The target is the RNA polymerase sigma subunit from Saccharibacillus, possibly just one domain of it.

Target sequence: MSKPNGEELQQAIERMRGGETEAYGEIIRHFQKSIYLYAMYLLRNRQEAEDAAQDIFIKAFRKFDQYRGGGSFSSWLYKIAYHHCMDLLRKRKRIDKVLSRYILQKKQELPAPSTYEDEIYDMLDKLNAEERQILLLRALEEYSYEEIGDILDMNPVSARQKYARIRQKLLKKKGENHNADTVKLG

Starting binder: LEIFIRIVRAALRIKDPDGRRRAEEFAREATGLIDRYEGTSDGAEVDDLEEQMIALLFRFARAQHDNAN

Co-folded model of the target and the binder:
């Protein structure tokens, strides 16, 4: 118990609110790995995730006066992260669409044996962008549904219901792998 | 569930001693959750176990990330 993370974070936030901007380095150190991992799972590109994390912290620093303290700082920071990553995903999706016209057969080459990271990415491929955000905020970042609702601008009850569907989509028991929803959706 | 099992199996291929130890702990906890998950039809227990399985997965992934530098 040499280092209670919540107390150090709160002290750094309070120092920032008092105008001690050098405390921001402690906020970065607290969130750097989690923001990077969040961006990495969404962007799937190390360089883009590193750049995104840097840009997110720069944006949060510049907007720090807009953090009123009414909600948690982490939720406020992840709102910035969410919007930044969604903008990057939109840009990438358009670029990938254009490039896929010119890159034929590249995906048909045999892949190396999967790492656990590759398998996580395959899992995330079953989800759309909103579902990935709900999953990562709930499971990776461990936010409450109320916090997720604040970050994603969504009703907490809806976030809970969507996450339940996400879990079912990812963890279907054996014998439930047929597309029963497709048959029942008339 | 197949996806979750594939992730567990891939984690056990880690050769780094520290990463392997975390992967073995992850696999031990995961198999316990899988057994409970397959053995229940109670809706509330299903929901709780699903959340525990996904939370365990990402706790493992975060631990690996934090220690990989």
């Amino acid at each position: 118990m040499s280092k209670p993370n919540g107390e150090e974070l709160q002290q750094a936030i309070e120092r920032m609110r008092g105008g001690e901007t050098e405390a921001y380095g402690e906020i970065i150190r607290h969130f750097q790995k989690s923001i990077y991992l969040y961006a990495m799972y969404l962007l799937r590109n190390r360089q883009e995730a590193e750049d995104a994390a840097q840009d997110i912290f720069i944006k949060a620093f510049r907007k720090f006066d807009q953090y009123r303290g009414g909600g948690s700082f982490s939720s406020w920071l992840y709102k910035i992260a969410y919007h930044h990553c969604m903008d990057l995903l939109r840009k990438r999706k358009r670029i990938d669409k254009v490039l896929s016209r010119y890159i034929l057969q590249k995906k048909q080459e045999l892949p190396a044996p999967s790492t656990y990271e590759d398998e996580i990415y395959d899992m995330l491929d079953k989800l759309n962008a909103e579902e990935r955000q709900i999953l990562l905020l709930r499971a990776l970042e461990e936010y409450s549904y109320e916090e997720i609702g604040d970050i994603l601008d969504m009703n907490p009850v809806s976030a809970r219901q969507k996450y339940a569907r996400i879990r079912q989509k990812l963890l279907k028991k054996k014998g439930e792998n047929h597309n029963a929803d497709t048959v029942k959706l008339g | 569930l197949e996806i979750f099992i594939r992730i567990v199996r891939a984690a056990l291929r880690i050769k780094d001693p520290d990463g392997r130890r975390r992967a073995e702990e992850f696999a031990r906890e995961a198999t316990g959750l899988i057994d409970r998950y397959e053995g229940t039809s109670d809706g509330a227990e299903v929901d709780d176990l699903e959340e525990q399985m996904i939370a365990l997965l990402f706790r493992f992934a975060r631990a690996q990330h934090d220690n990989a530098n």

All structures and binding outcomes here are computed predictions, and none comes from an experiment.

The first variant is I7P/E51D/I54L. In the binder's first helix, I7 lies against target E119 and I120; in its third, E51 pairs with target R138 and touches Y163, while I54 meets target R167 and L171. With these swaps, predicted binding appears essentially unaffected. D51 keeps the salt bridge, L54 also reaches target L135, Y163 and L170, and P7 trades target I120 for Y116. Gains and losses may cancel, and the starting design remains the parent sequence.

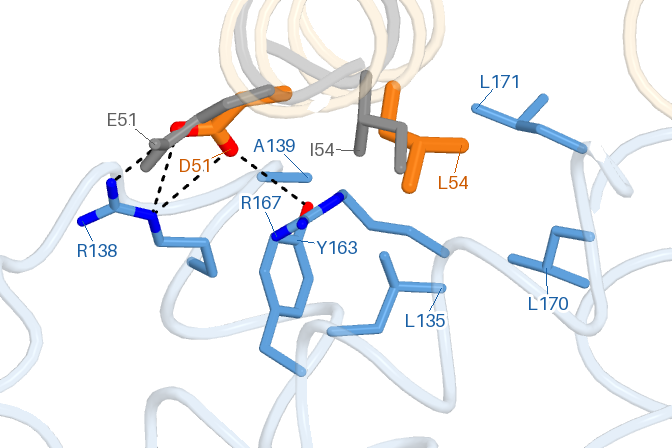
I54L and E51D near target L135, R138, Y163 and R167, with old side chains gray, new ones orange and target residues blue. Each close-up shows one of several predicted models, with close polar atoms joined by dashes; a bond that most other predictions lack is treated as absent in the text.

L1F/F60L changes the binder's N-terminal residue, whose backbone hydrogen-bonds to target L171 and K172, and a third-helix ring resting on target Y116. This variant is predicted to engage the target less strongly than the parent sequence. The backbone of F1 bonds to target L170 instead, and L60 still meets Y116 but without an aromatic face. Either change could be the cost.

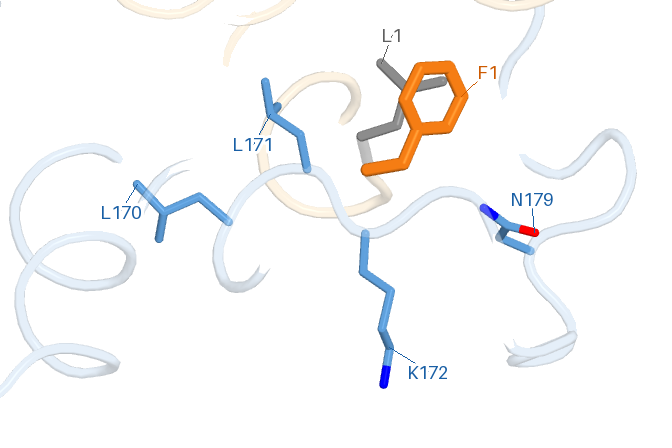
L1F beside target L170, L171 and K172.

In M53K/A61L, both on the third helix, the methionine covers target L171 and the alanine only grazes target Y41, Y116 and I120. The verdict is little change in predicted binding. L61 now sits against those same residues, and K53 still reaches L171, presumably through its aliphatic stem. There seems to be room for leucine at 61, but the pair brings no net benefit.

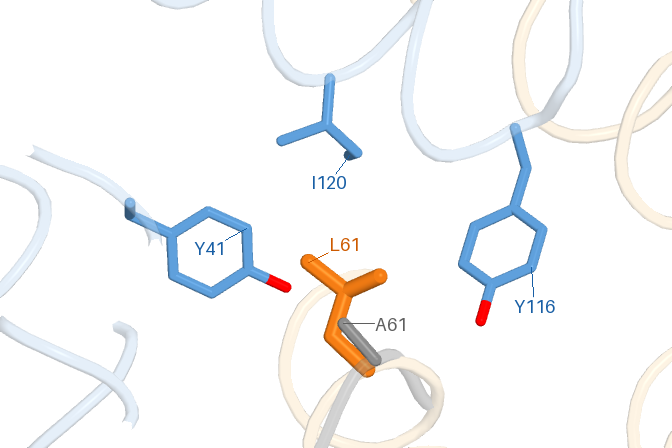
A61L among target Y41, Y116 and I120.

E50V/H65M replaces a glutamate that salt-bridges target R167 and touches L171, and a histidine that lies along target K33, Y36 and L37, hydrogen-bonding to the K33 backbone. With both swaps present, modelled binding appears diminished. V50 and M65 keep most of the nonpolar contact, but the salt bridge and the histidine's hold on K33 are gone. Giving up both polar interactions with little in return may explain the drop.

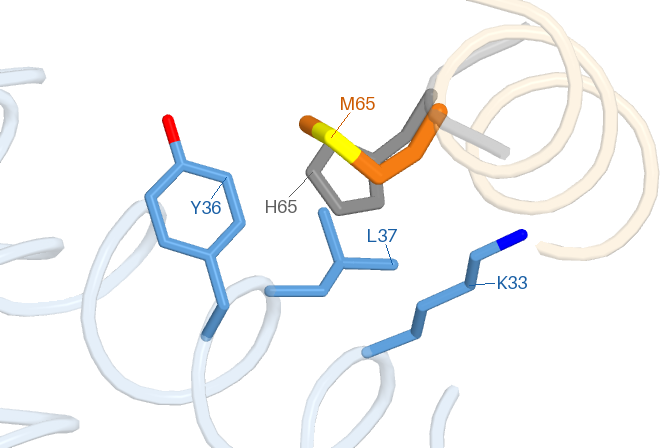
H65M next to target K33, Y36 and L37.

E50D/E51P alters the neighboring glutamates that pair with target R167 and R138, respectively. The variant is predicted to bind far less strongly than the parent sequence. Both salt bridges disappear, although D50 keeps its charge. Aspartate is probably too short here, and proline, which lacks a backbone NH, may also distort the third helix.

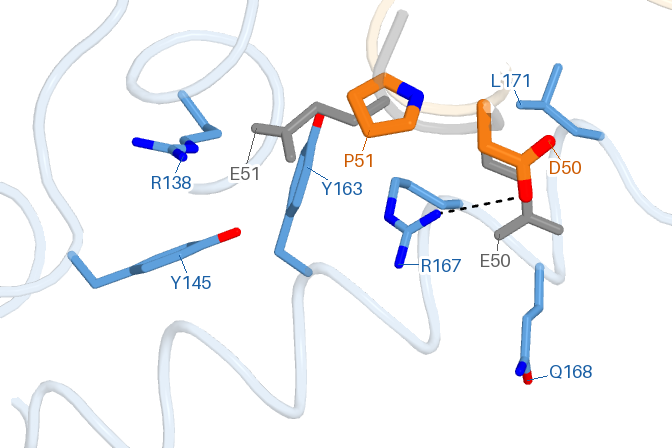
E50D and E51P facing target R138, Y163 and R167.

H65F/A68R swaps the histidine on target K33, Y36 and L37, along with a C-terminal alanine that has no steady partner. The computed verdict is roughly unchanged binding. F65 stays on Y36 and L37 but lets go of K33, while R68 finds a salt bridge with target E117, so one may offset the other.

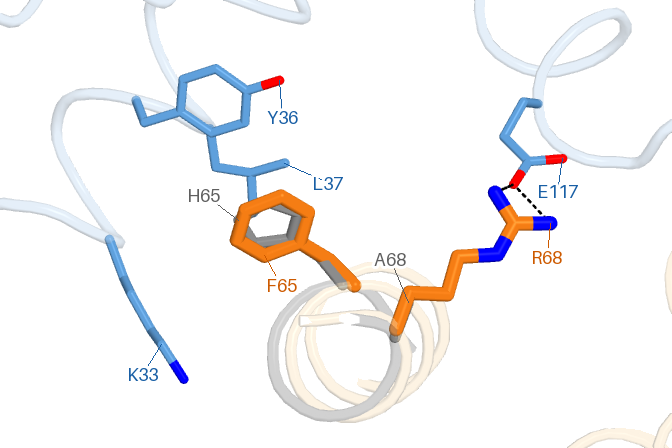
H65F and A68R with target K33, Y36, L37 and E117.

D47E/F60Y lengthens an acid paired with target R167 and adds a hydroxyl to the ring on target Y116. In their presence, predicted binding appears about the same. E47 bridges target R160 as well as R167, and Y60 stays on Y116. The extra ion pair may be worth little because solvent competes for such charges.

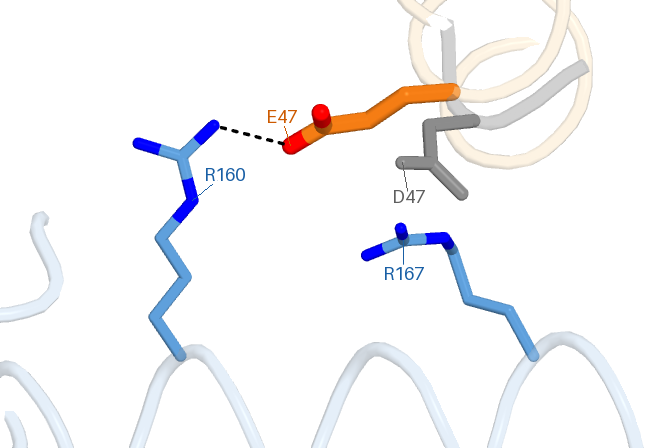
D47E with target R160 and R167.

A10V/T40A changes a first-helix alanine against target T115 and Y116, and a loop threonine whose backbone bonds to target K173. The variant is predicted to engage the target about as strongly as the parent sequence. V10 trades Y116 for target E119, and A40 only brushes K173, suggesting that this loop hydrogen bond is dispensable. The starting design is still the parent sequence.

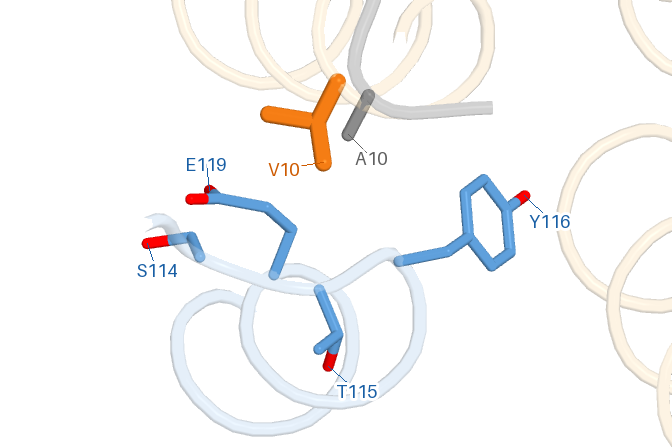
A10V near target T115, Y116 and E119.

In I3Q/E38R, the first-helix isoleucine rests on target M123 and K126, while the second-helix glutamate has no steady partner. The verdict is improved predicted binding, and this becomes the parent sequence. Q3 hydrogen-bonds to target E119, including its backbone, and lies against D122 and M123. An amide plausibly suits this acidic edge better than a hydrocarbon. R38 makes no lasting contact, though its charge reversal could contribute indirectly.

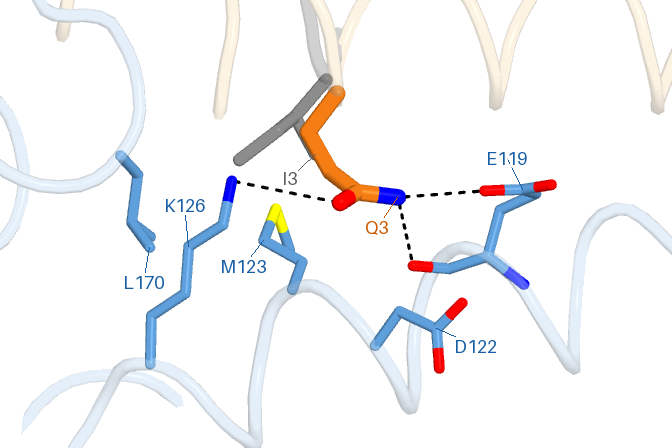
I3Q among target E119, D122, M123 and K126.

A10P/E51Y/L57F alters the alanine on target T115 and Y116, the glutamate paired with target R138, and a third-helix leucine against target I120 and M123. With these swaps, predicted binding appears greatly diminished. The model cannot place the binder reliably, so there are no contacts to interpret. A helical proline, a lost charge and crowding at 57 are all candidates.

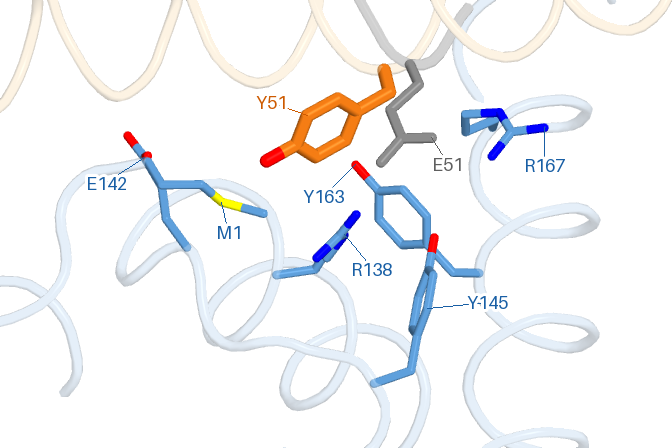
E51Y with target R138, Y145, Y163 and R167.

L1R/Y37R/E51D changes the N-terminal leucine bonded to the backbone of target L171, a second-helix tyrosine lying on target L171 and K173, and again the partner of target R138. The variant is predicted to engage the target far less strongly than the parent sequence. The binder shifts, both arginines make only glancing contact, D51 turns to target R167, and Q3 loses much of its grip. Since E51D was tolerated earlier, I suspect the arginines, whose charge would sit poorly near target K172 and K173.

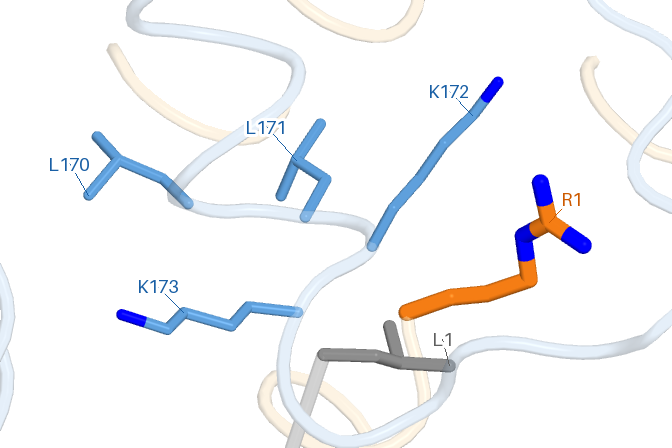
L1R beside target L170, L171, K172 and K173.

L1F/F58Y/R62K revisits the N-terminal leucine at target L171 and changes two third-helix residues. F58 sits in a pocket of target Y41, M123, L135, L136, A139 and L140, while R62 salt-bridges target E141 and bonds to the L140 backbone. The computed verdict is sharply reduced binding. Y58 stays in the pocket but loses L135, K62 loses E141, and the F1 backbone again moves to target L170. Burying a hydroxyl among nonpolar residues is probably costly, though the other swaps may share the blame.

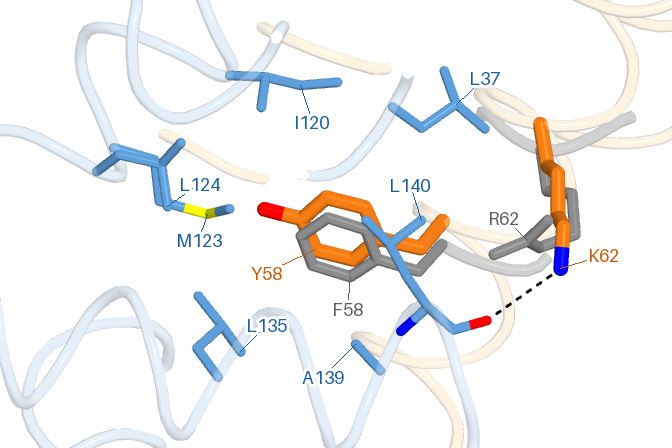
F58Y and R62K with target M123, L135, A139 and L140.

F58V/F60Q removes both the pocket ring and the ring on target Y116. In their presence, modelled binding appears much diminished, and no trustworthy placement emerges. The likely reason is that too much hydrophobic surface leaves the third helix at once.

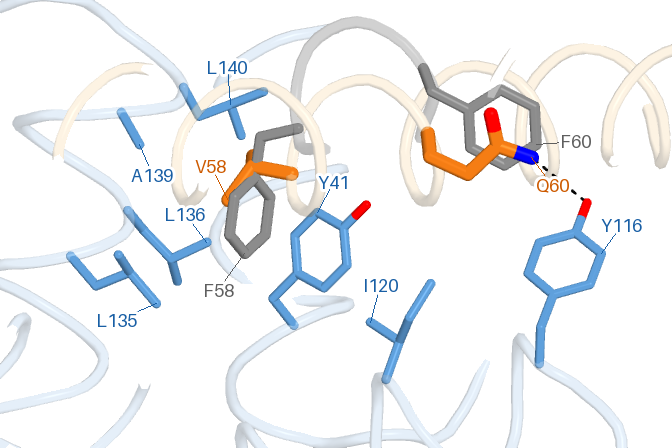
F58V and F60Q with target Y41, Y116, L136 and L140.

E2Q/E50A/L57N changes a glutamate with no steady partner, the glutamate paired with target R167, and the leucine on target I120 and M123. The variant is predicted to bind far less strongly than the parent sequence, and its position on the target is uncertain. Asparagine would be a poor match for that greasy patch, and alanine offers R167 little, but their effects cannot be separated.

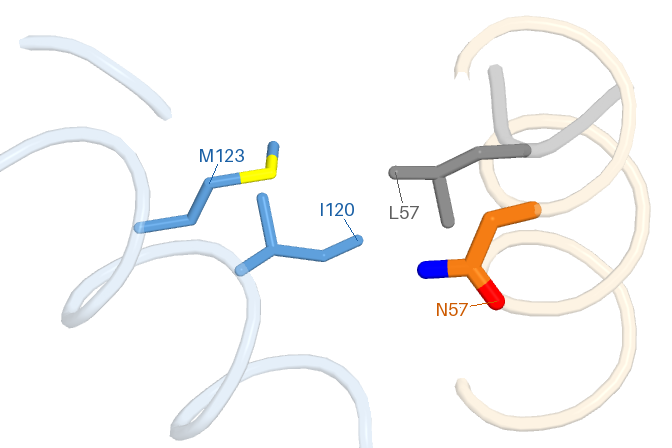
L57N near target I120 and M123, with the variant laid onto the earlier design's pose.

F58V/R62K combines swaps of the pocket phenylalanine and the arginine paired with target E141. The verdict is reduced predicted binding. V58 reaches only target A139 and L140, and K62 keeps the L140 backbone bond but not the salt bridge. Valine probably leaves the pocket underfilled, with the lost ion pair perhaps adding to the cost.

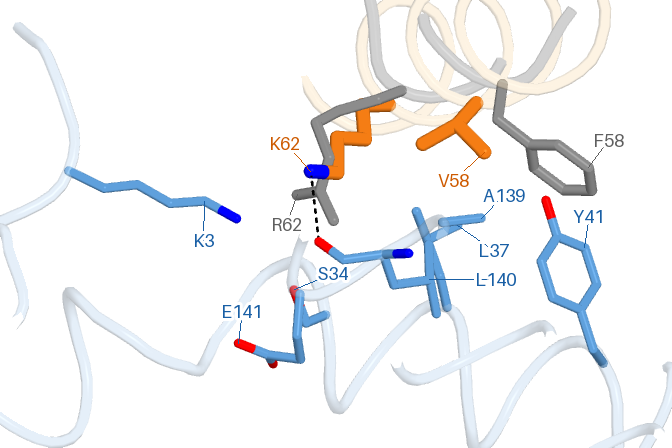
F58V and R62K with target Y41, A139, L140 and E141.

Y37P/R59Y replaces the tyrosine on target L171 and K173 and a third-helix arginine that just brushes target E142. With this pair, predicted binding appears greatly diminished, and the model settles on no dependable arrangement. Proline would both remove the ring and strain the second helix, which makes it the likelier culprit.

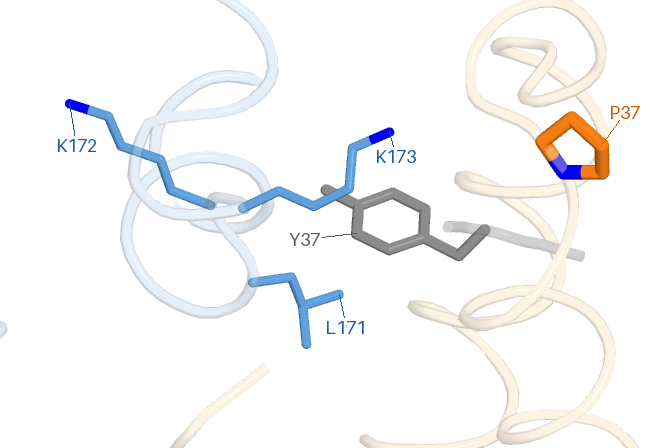
Y37P near target L171, K172 and K173, with the variant laid onto the earlier design's pose.

E50Q/D66Y neutralizes the glutamate on target R167 and L171 and an aspartate, late in the third helix, that only skims target K33. The variant is predicted to engage the target more strongly than the parent sequence, and it takes over that role. Q50 keeps its neighbors and adds target Q168, binder E51 picks up the R167 salt bridge, and Y66 rests on K33. Variants with valine, aspartate or alanine at 50 all fared worse, so length may matter more than charge there, although the new ring could equally explain the gain.

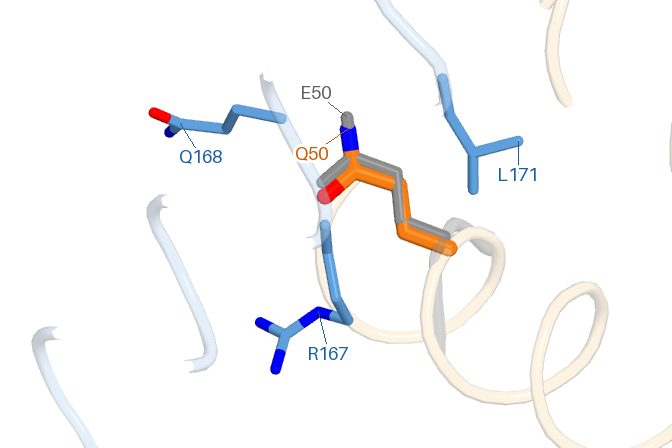
E50Q against target R167, Q168 and L171.

D18E/H65F/Y66F changes a second-helix aspartate with no steady partner, the histidine now on target Y36 and L37, and the new tyrosine on target K33. The computed verdict is improved binding, and all three swaps are kept. F65 covers K33, Y36 and L37, F66 meets K33 and S34, and E18 stays out of contact. H65F brought no gain alongside A68R, so the benefit may depend on adjacent rings sharing the lysine's aliphatic stem, though no variant isolates this.

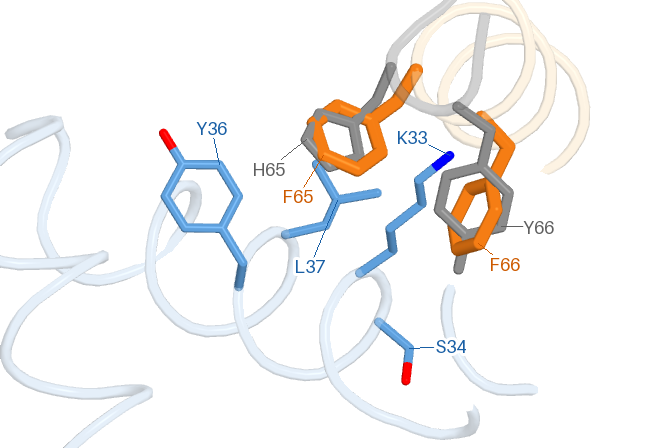
H65F and Y66F against target K33, S34, Y36 and L37.

This is the best design overall. It carries I3Q/D18E/E38R/E50Q/H65F/D66F relative to the start and is predicted to bind far better, with a confidently modelled interface.

Final binder: LEQFIRIVRAALRIKDPEGRRRAEEFAREATGLIDRYRGTSDGAEVDDLQEQMIALLFRFARAQFFNAN

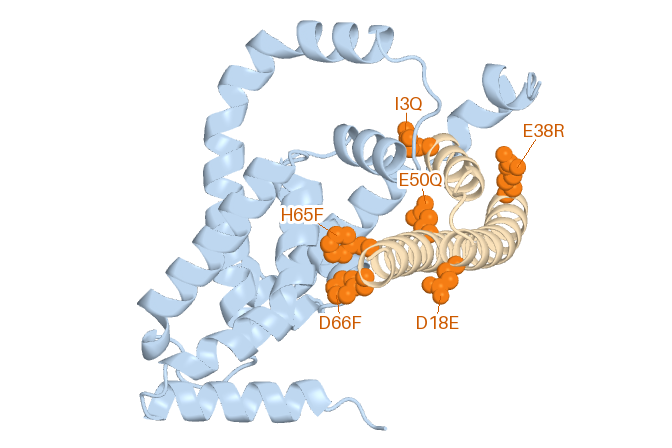
The whole final complex, with the target pale blue, the binder pale orange and side chains that differ from the start as orange spheres.

For this target, the predictions favor a hydrophobic third helix, with binder F58 filling the pocket around target Y41, L135, L136 and L140, L57 against target I120 and M123, and an aromatic at 60 on target Y116. They also favor keeping binder L1 and Y37 near target L171, and phenylalanines at 65 and 66 over the target's K33 to L37 stretch. Around that core, the preferred polar residues are glutamine at 3 for target E119, glutamine at 50 and acids at 47 and 51 for target R167 and R138, and arginine at 62 for target E141.

The predictions argue against shrinking 58 or giving it a hydroxyl, shortening 50, making 57 polar or bulkier, placing arginines at 1 and 37, and putting proline at 10, 37 or 51. Extra peripheral salt bridges bring no evident gain. Because every variant combines swaps, these single-position preferences remain inferences.